# Design review: a nanobody against a bacterial DUF2750 domain-containing protein

The target is a bacterial DUF2750 domain-containing protein, or possibly one domain of it.

Target sequence: MLTLTRIQIEKLTKAEGRRRYEYSVKKIVDWEVAWGLYDDGWIMGADDNENPIFPLWPARQLAELCAIGDWKNCLTKEIDLDYLMDDLLPNLIDDEINLGIFGVLDRTDTPVVKPADFLRDLTAECDRY

Starting nanobody: QVQLVESGGGLVQAGGSLRLSCAASGFISGIYRRHWYRQAPGKEREWVAAISLSGGAIHYADSVKGRFTISRDNAKNTVYLQMNSLKPEDTAVYYCNVVGLKDKDNSYDYWGQGTQVTVSS

Co-folded model of the target and the binder:
Amino acid sequence: MLTLTRIQIEKLTKAEGRRRYEYSVKKIVDWEVAWGLYDDGWIMGADDNENPIFPLWPARQLAELCAIGDWKNCLTKEIDLDYLMDDLLPNLIDDEINLGIFGVLDRTDTPVVKPADFLRDLTAECDRY
Amino acid sequence: QVQLVESGGGLVQAGGSLRLSCAASGFISGIYRRHWYRQAPGKEREWVAAISLSGGAIHYADSVKGRFTISRDNAKNTVYLQMNSLKPEDTAVYYCNVVGLKDKDNSYDYWGQGTQVTVSS
């Protein structure tokens, strides 16, 4: 399980969305796990047009920072890489649901990506090993 | 627990229109689709239409294509079925349904109680 120091969390949460995305792809593949929010099922966010967005993080600690407000009673739940690539992402592709990667409270630069594009990036990263 | 409540059914003459609504009470999580089904007396329940959570994937049974339109309002947690050019053969109890995945190991399948649609000649 990826474990971050307080200093690492501060630096990562201040990084631009593009760098948080690149970091996330690398760490999810390296550790073979990602993190979502859960309350009797996966928790969805929404974009400005009220389209559903699946929120995803590379580390539990980063997801926990967002479990406040309406999400304060959510659990952080691990998503193993095989399930993510073989099951979850195909379902998101079929339903045309985008992902929000490494969201940070009070930031407007959360990377929102199509699930097919995210699956392609994960696959490319896996091929480097 | 999620409850689904259909409304908008009634008696209408052939060629007329009705709009059905399906409001969900309670929180629905996970990845899911909303469906309409119908069941005429003495017949098996038949699928009518489906809409994905995003609204991007929409499908219809051949018997209703071009006449029925499914839509959703996420703010109201409500799905609609606009039924135009109604025929006596559309007479049935219409049910809404939510089918989805909570997570890797868990799924759900919720049904409403139905609303009667009667199309007179």
């Amino acid at each position: 399980m990826l474990t971050l120091t307080r200093i690492q969390i501060e630096k990562l949460t201040k990084a631009e969305g593009r760098r948080r995305y690149e970091y996330s792809v690398k760490k999810i593949v390296d550790w073979e796990v990602a993190w979502g929010l859960y309350d009797d099922g996966w928790i969805m966010g929404a974009d400005d047009n009220e389209n559903p967005i699946f929120p995803l993080w590379p580390a539990r600690q980063l997801a926990e920072l967002c479990a406040i407000g309406d999400w304060k009673n959510c659990l952080t739940k691990e998503i193993d890489l095989d399930y993510l690539m073989d099951d979850l992402l195909p379902n998101l592709i079929d339903d045309e649901i985008n992902l929000g990667i490494f969201g940070v409270l009070d930031r407007t630069d959360t990377p929102v990506v199509k699930p097919a594009d995210f699956l392609r990036d994960l696959t490319a990263e896996c091929d480097r090993y | 627990q999620v409850q689904l409540v259909e409304s908008g059914g009634g008696l209408v003459q052939a060629g007329g229109s009705l709009r059905l609504s399906c409001a969900a009470s309670g929180f629905i999580s996970g990845i899911y689709r909303r469906h309409w089904y119908r069941q005429a007396p003495g017949k098996e329940r038949e699928w009518v239409a489906a809409i994905s959570l995003s609204g991007g994937a929409i499908h219809y049974a051949d018997s209703v294509k071009g006449r029925f339109t499914i839509s959703r309002d996420n703010a109201k947690n409500t799905v609609y079925l606009q039924m135009n050019s109604l025929k006596p053969e559309d007479t049935a109890v219409y049910y809404c349904n939510v089918v989805g995945l909570k997570d890797k190991d868990n799924s759900y399948d919720y049904w409403g109680q139905g609303t009667q649609v009667t199309v007179s000649s």

All structures and outcomes here are computed predictions, with nothing measured in a lab.

## CDR3 near the target's Asp87

The first variant puts lysine in place of Leu101 in the binder's CDR3 (numbering is sequential along each chain), and it scores far above the starting design. The leucine only grazes the target's Asn91, whereas the lysine forms a salt bridge with Asp87 on a target helix. In CDR2, Ser52 and Ser54 also gain hydrogen bonds to the backbone of target Asp95 and Glu96, respectively. Trading an underused hydrophobic side chain for a complementary charge probably explains the gain, and Lys101 becomes part of the baseline.

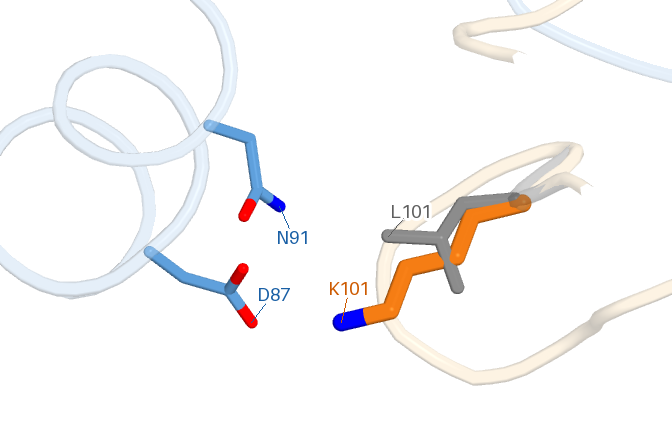
Lysine (orange) in place of Leu101 (gray), with the target's Asp87 and Asn91 in blue. Here and below, any dashes link polar atoms that lie close in one sampled model; only those that persist from model to model count as bonds in the text.

## The loops around the target's Trp42 and Asp95

Alanine in place of Gly30 in CDR1, together with serine in place of Asp103 in CDR3, gives a far poorer predicted binder. In the baseline, Gly30 makes a backbone-to-backbone hydrogen bond with target Trp42, while Asp103 hydrogen-bonds to target Tyr38 and rests against both aromatic residues. The variant cannot be placed reliably on the target, so its contacts are unknown and either substitution could be responsible.

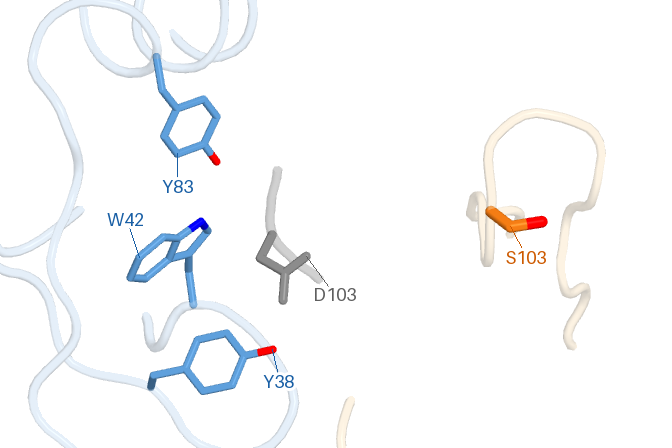
Serine in place of Asp103, laid onto the baseline pose beside target Tyr38, Trp42 and Tyr83.

With serine in place of Gly30 and tyrosine in place of Leu53 in CDR2, the design scores far below the baseline. Leu53 ordinarily sits against a hydrophobic patch formed by the target's Met44, Pro52 and Ile97. Tyrosine may be too bulky there, or serine may disturb the backbone pairing at position 30, but the modelled complex is too uncertain to tell.

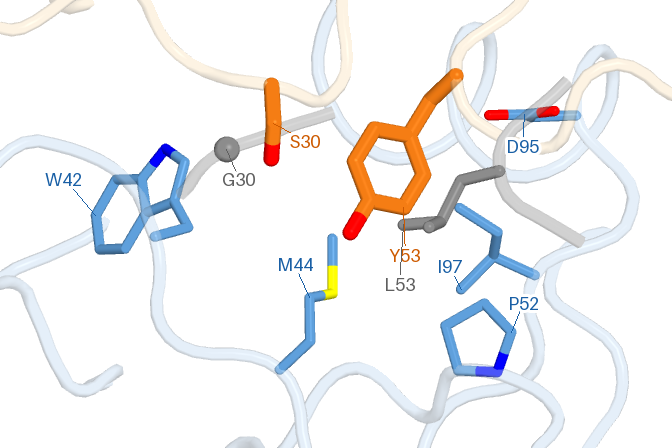
Tyrosine in place of Leu53 and serine in place of Gly30, with target Trp42, Met44, Pro52, Asp95 and Ile97.

A variant carrying only glutamate in place of Asp103 is predicted to bind far more weakly. The charge is unchanged, yet no dependable binding arrangement emerges. This suggests that the fit against target Tyr38 and Trp42 depends on aspartate's short reach, which one extra methylene group is enough to upset.

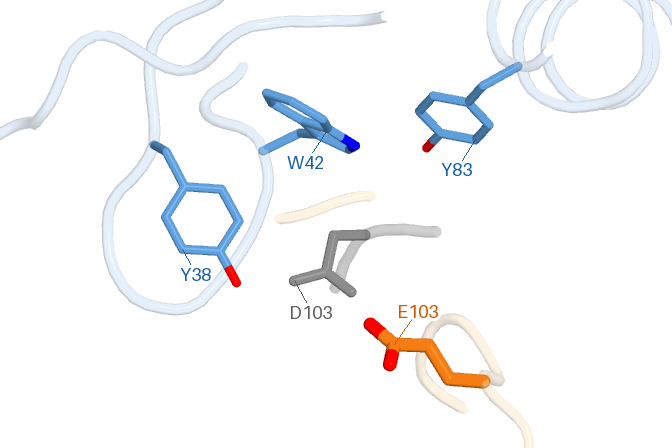
Glutamate in place of Asp103, superimposed on the baseline pose with target Tyr38, Trp42 and Tyr83.

Tyrosine in place of Ser29 in CDR1 and aspartate in place of Ser52 in CDR2 together score far below the baseline. Ser29 normally lies against the target's Gly41 and hydrogen-bonds to the backbone of Asp40, while Ser52 contacts target Asp95 and bonds to its backbone. The variant's placement is uncertain, but a large ring could crowd the target loop, and a new carboxylate could repel Asp95.

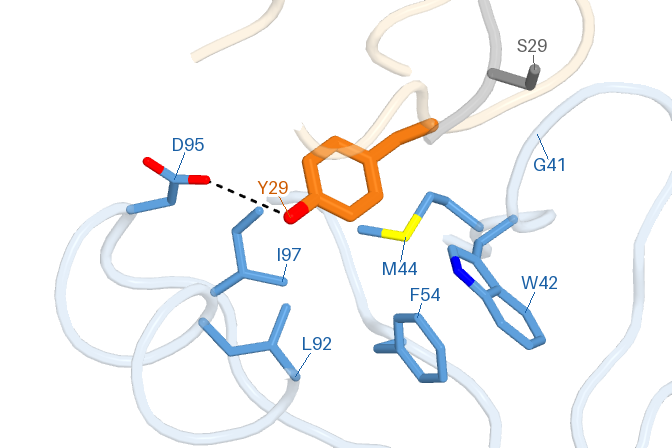
Tyrosine in place of Ser29, with target residues including Gly41, Trp42 and Met44.

Next come alanine in place of Ser29 and phenylalanine in place of Tyr32, both in CDR1, and the result is a much poorer predicted binder. Each substitution removes a hydroxyl, and the complex is no longer well defined. Since Tyr32 only brushes target Asp95, losing the serine's bond to the target backbone is a plausible cause, although the two effects are not separated.

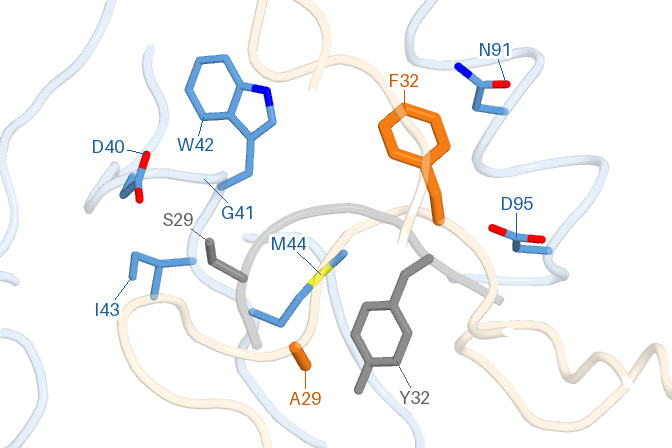
Alanine in place of Ser29 and phenylalanine in place of Tyr32, with target Asp40 through Met44, Asn91 and Asp95.

On its own, threonine in place of Gly30 scores far below the baseline. No trustworthy complex remains to show what becomes of the backbone bond to target Trp42. Glycine permits a close approach and backbone angles that other residues disfavor, and a need for either would also fit the earlier alanine and serine variants.

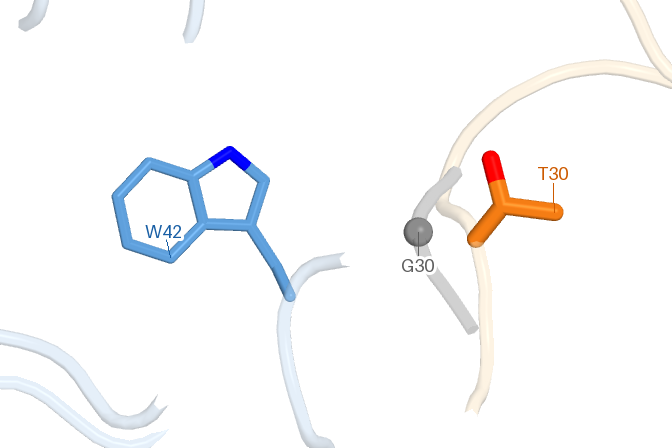
Threonine in place of Gly30, with the target's Trp42.

Combining valine in place of Ile31 in CDR1 with tryptophan in place of Asp103 makes predicted binding far weaker. Ile31 makes hydrophobic contact with Leu92 on a target helix in the baseline, but the variant has no reliable placement. Valine may fall short of that leucine, and tryptophan may overfill the site beside target Tyr38 and Trp42.

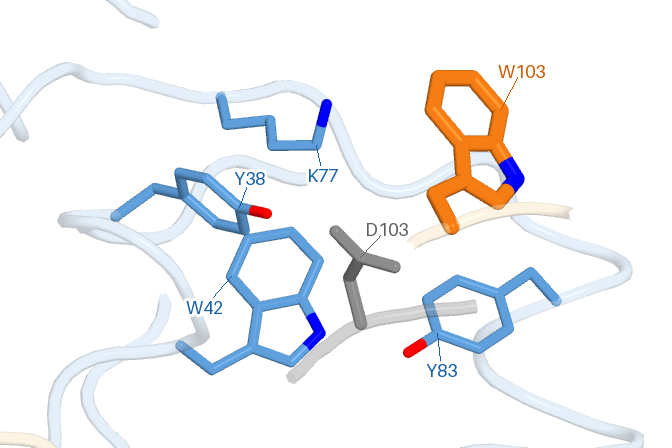
Tryptophan in place of Asp103, laid onto the baseline pose with target Tyr38, Trp42, Lys77 and Tyr83.

## CDR2 along the target's Asp95 to Ile97

Isoleucine in place of Leu53 and valine in place of Ala57, both in CDR2, make a better predicted binder. Where the alanine only skims target Asp94 and Asp95, the valine settles against Asp95 and Glu96. Ile53 keeps contact with target Pro52 and Ile97, though not Met44 in this structure, and the binder's Ser54 loses its bond to the Glu96 backbone. Fuller contact at position 57 may outweigh those losses, but neither substitution is tested alone. Both join Lys101 in the baseline.

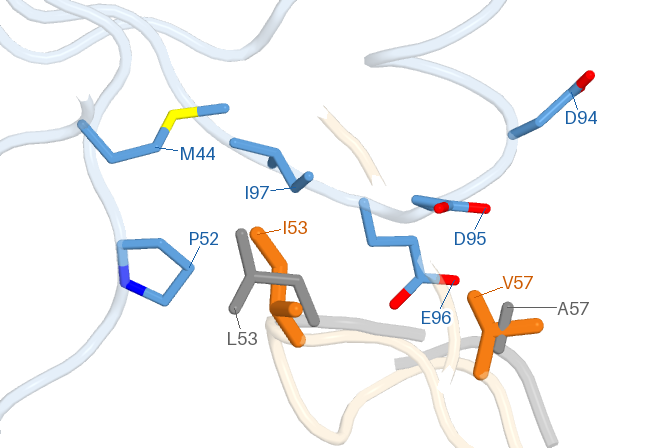
Isoleucine in place of Leu53 and valine in place of Ala57, with target Met44, Pro52 and Asp94 through Ile97.

The next variant has lysine in place of Gly56 in CDR2 and methionine in place of Tyr108 in CDR3, and it scores above the new baseline. Lys56 lies against target Glu96, which the glycine hardly reaches. Its charge may suit this acidic stretch, although no salt bridge appears. Position 108 has no consistent target contact before or after, but an indirect contribution remains possible.

Elsewhere, the binder's Ser29 shifts its hydrogen bond from the backbone of target Asp40 to that of Asp39. Phe27 eases away from target Ile43, and framework Arg72 loses a hydrogen bond to target Asn51. Both substitutions are carried forward.

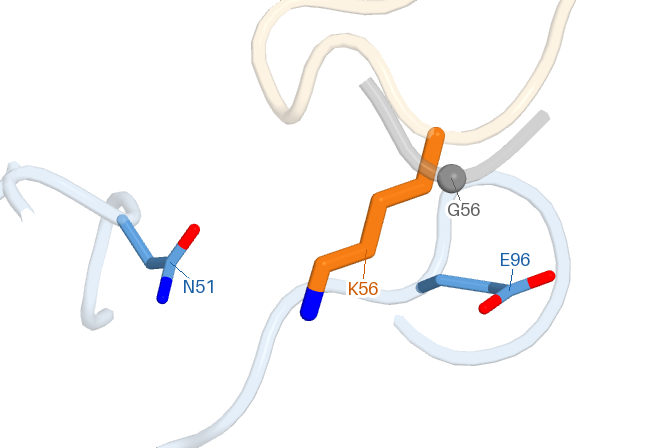
Lysine in place of Gly56, with the target's Asn51 and Glu96.

## The CDR3 lysines and the neighboring loops

Lysine in place of Phe27 in CDR1, paired with tyrosine in place of Lys104 in CDR3, scores below the baseline. Position 27 gives up only a marginal contact with target Ile43. Tyr104 leans on the target's Lys77 and Tyr83, but lacks the lysine's salt bridge to Asp80 and its backbone hydrogen bond to Tyr83. Those polar losses seem the likelier cause, despite an added contact between the binder's Lys102 and target Gly41.

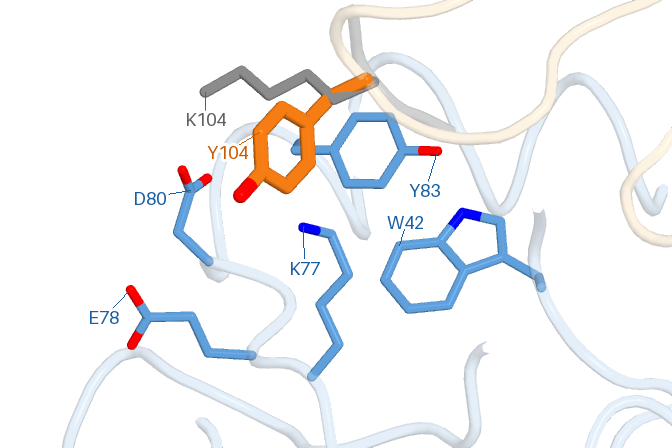
Tyrosine in place of Lys104, with target Trp42, Lys77, Glu78, Asp80 and Tyr83.

With phenylalanine in place of Ile53 and arginine in place of Lys102 in CDR3, the nanobody is predicted to bind far more weakly. Phe53 touches target Met44, Pro52 and Ile97, as Ile53 does in the current baseline, and adds a hydrogen bond from its backbone to Asp95. Arg102 retains the salt bridge to target Asp40 but loses the lysine's close fit against that residue and its backbone pairing with Trp42. The contacts point toward position 102, without ruling out a cost from the larger side chain at 53.

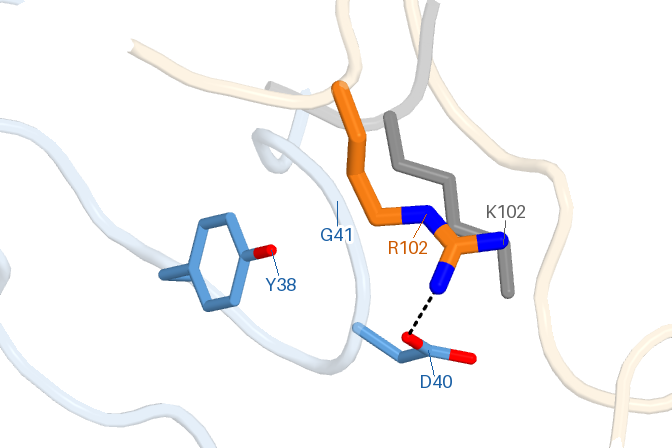
Arginine in place of Lys102, with target Tyr38, Asp40 and Gly41.

Putting leucine back in place of Lys101, along with methionine in place of Asp103, yields a far poorer predicted binder. Its position on the target is unresolved. Leucine cannot form the salt bridge to target Asp87, and methionine lacks the carboxylate that bonds to Tyr38. Given the earlier single substitutions at these positions, both probably contribute.

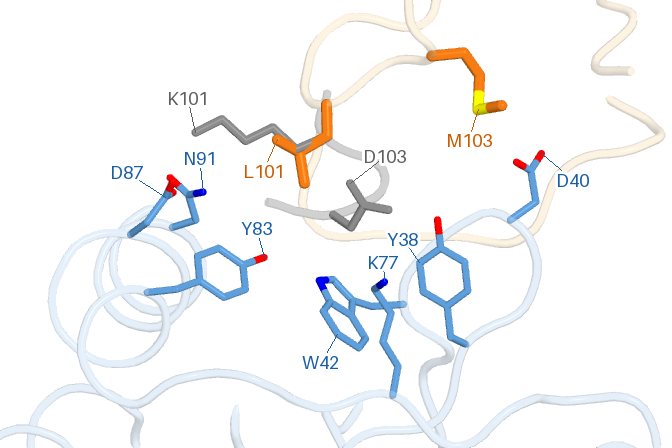
Methionine in place of Asp103 and leucine in place of Lys101, laid onto the baseline pose with target residues including Tyr38, Trp42 and Asp87.

Glycine in place of Ser29 and lysine in place of Ile31 score far below the baseline. The prediction offers no credible complex, so any explanation rests on the old contacts. Glycine removes the hydroxyl that bonds to the backbone of target Asp39, while lysine brings a charge to the hydrophobic surface of target Met44 and Leu92.

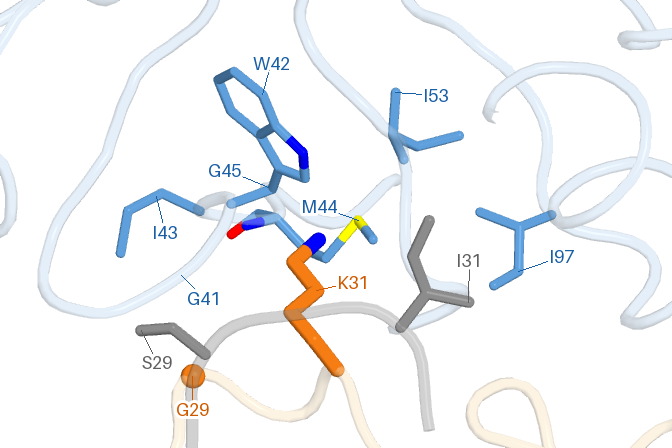
Lysine in place of Ile31 and glycine in place of Ser29, overlaid on the baseline pose with target residues including Gly41 through Gly45 and Ile97.

Predicted binding is far weaker with proline alone in place of Lys102. The proline's backbone still hydrogen-bonds to target Trp42, but the backbone-to-backbone pairing is gone, as are the salt bridge and close contact with Asp40. Proline has neither a positive charge nor a backbone NH, which may explain these losses.

The effects spread across the binder: Ser29 loses its contacts with target Asp39 and Gly41, and Lys56 leaves Glu96. A new bond from the Lys101 backbone to target Tyr83 and a salt bridge from Asp103 to target Lys77 do not compensate.

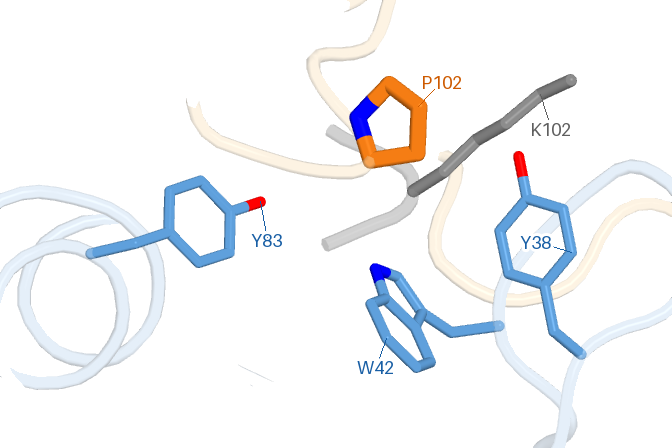
Proline in place of Lys102, with the baseline binder laid onto the variant's pose beside target Tyr38, Trp42 and Tyr83.

Histidine in place of Val57, with isoleucine in place of Lys104, makes a much poorer predicted binder. The variant does not dock convincingly. Isoleucine cannot replace the salt bridge to target Asp80, and histidine may fit less neatly than valine against target Asp95 and Glu96, but their shares of the loss are unknown.

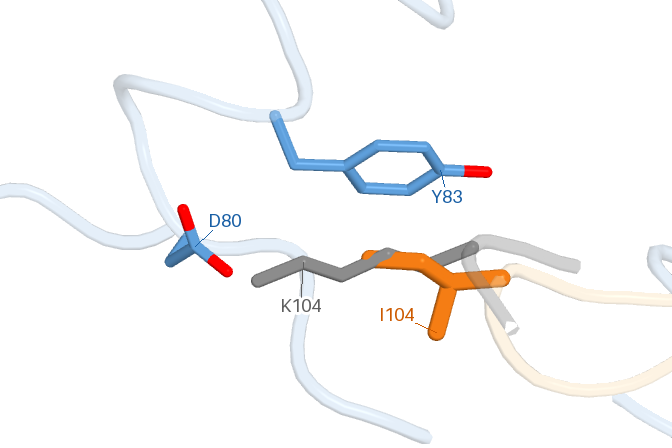
Isoleucine in place of Lys104, laid onto the baseline pose with target Asp80 and Tyr83.

## The interface as a whole

The best design carries Ile53, Lys56, Val57, Lys101 and Met108. It scores far above the starting nanobody, and its interface is predicted with confidence.

Final nanobody: QVQLVESGGGLVQAGGSLRLSCAASGFISGIYRRHWYRQAPGKEREWVAAISISGKVIHYADSVKGRFTISRDNAKNTVYLQMNSLKPEDTAVYYCNVVGKKDKDNSMDYWGQGTQVTVSS

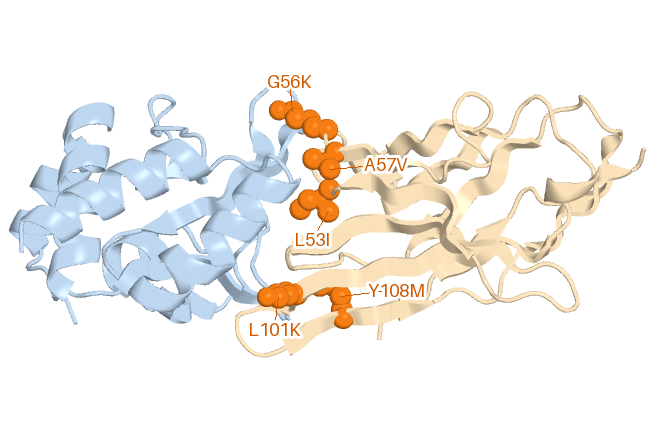
The final complex, with the target in pale blue, the binder in pale orange and side chains that differ from the start as orange spheres.

In CDR3, the predictions favor lysines facing the target's aspartates: Lys101 at Asp87, Lys102 at Asp40 and Lys104 at Asp80. Lys101 is the only improvement isolated by a single substitution. Position 103 is best served by a short aspartate against target Tyr38 and Trp42.

In CDR1, they favor small residues along the target's loop, with Ser29 offering a hydroxyl to its backbone and Gly30 pairing with Trp42. Beside them, hydrophobic Ile31 covers target Met44 and Leu92. In CDR2, they favor a branched aliphatic side chain at 53 for the target's Met44, Pro52 and Ile97, with Lys56 and Val57 along its acidic stretch, though this evidence comes from paired substitutions. The binder's Arg33 and Ser54 also engage target Asp95, but are never varied.

The predictions argue most directly against threonine at 30, proline at 102 and glutamate at 103. Paired variants further caution against any side chain at 30, replacing Ser29 or Lys104, adding charge at 31 or 52, and placing an aromatic ring at 53. Even a substitution that preserves charge can score far lower, so side-chain length and backbone geometry appear to matter here alongside charge.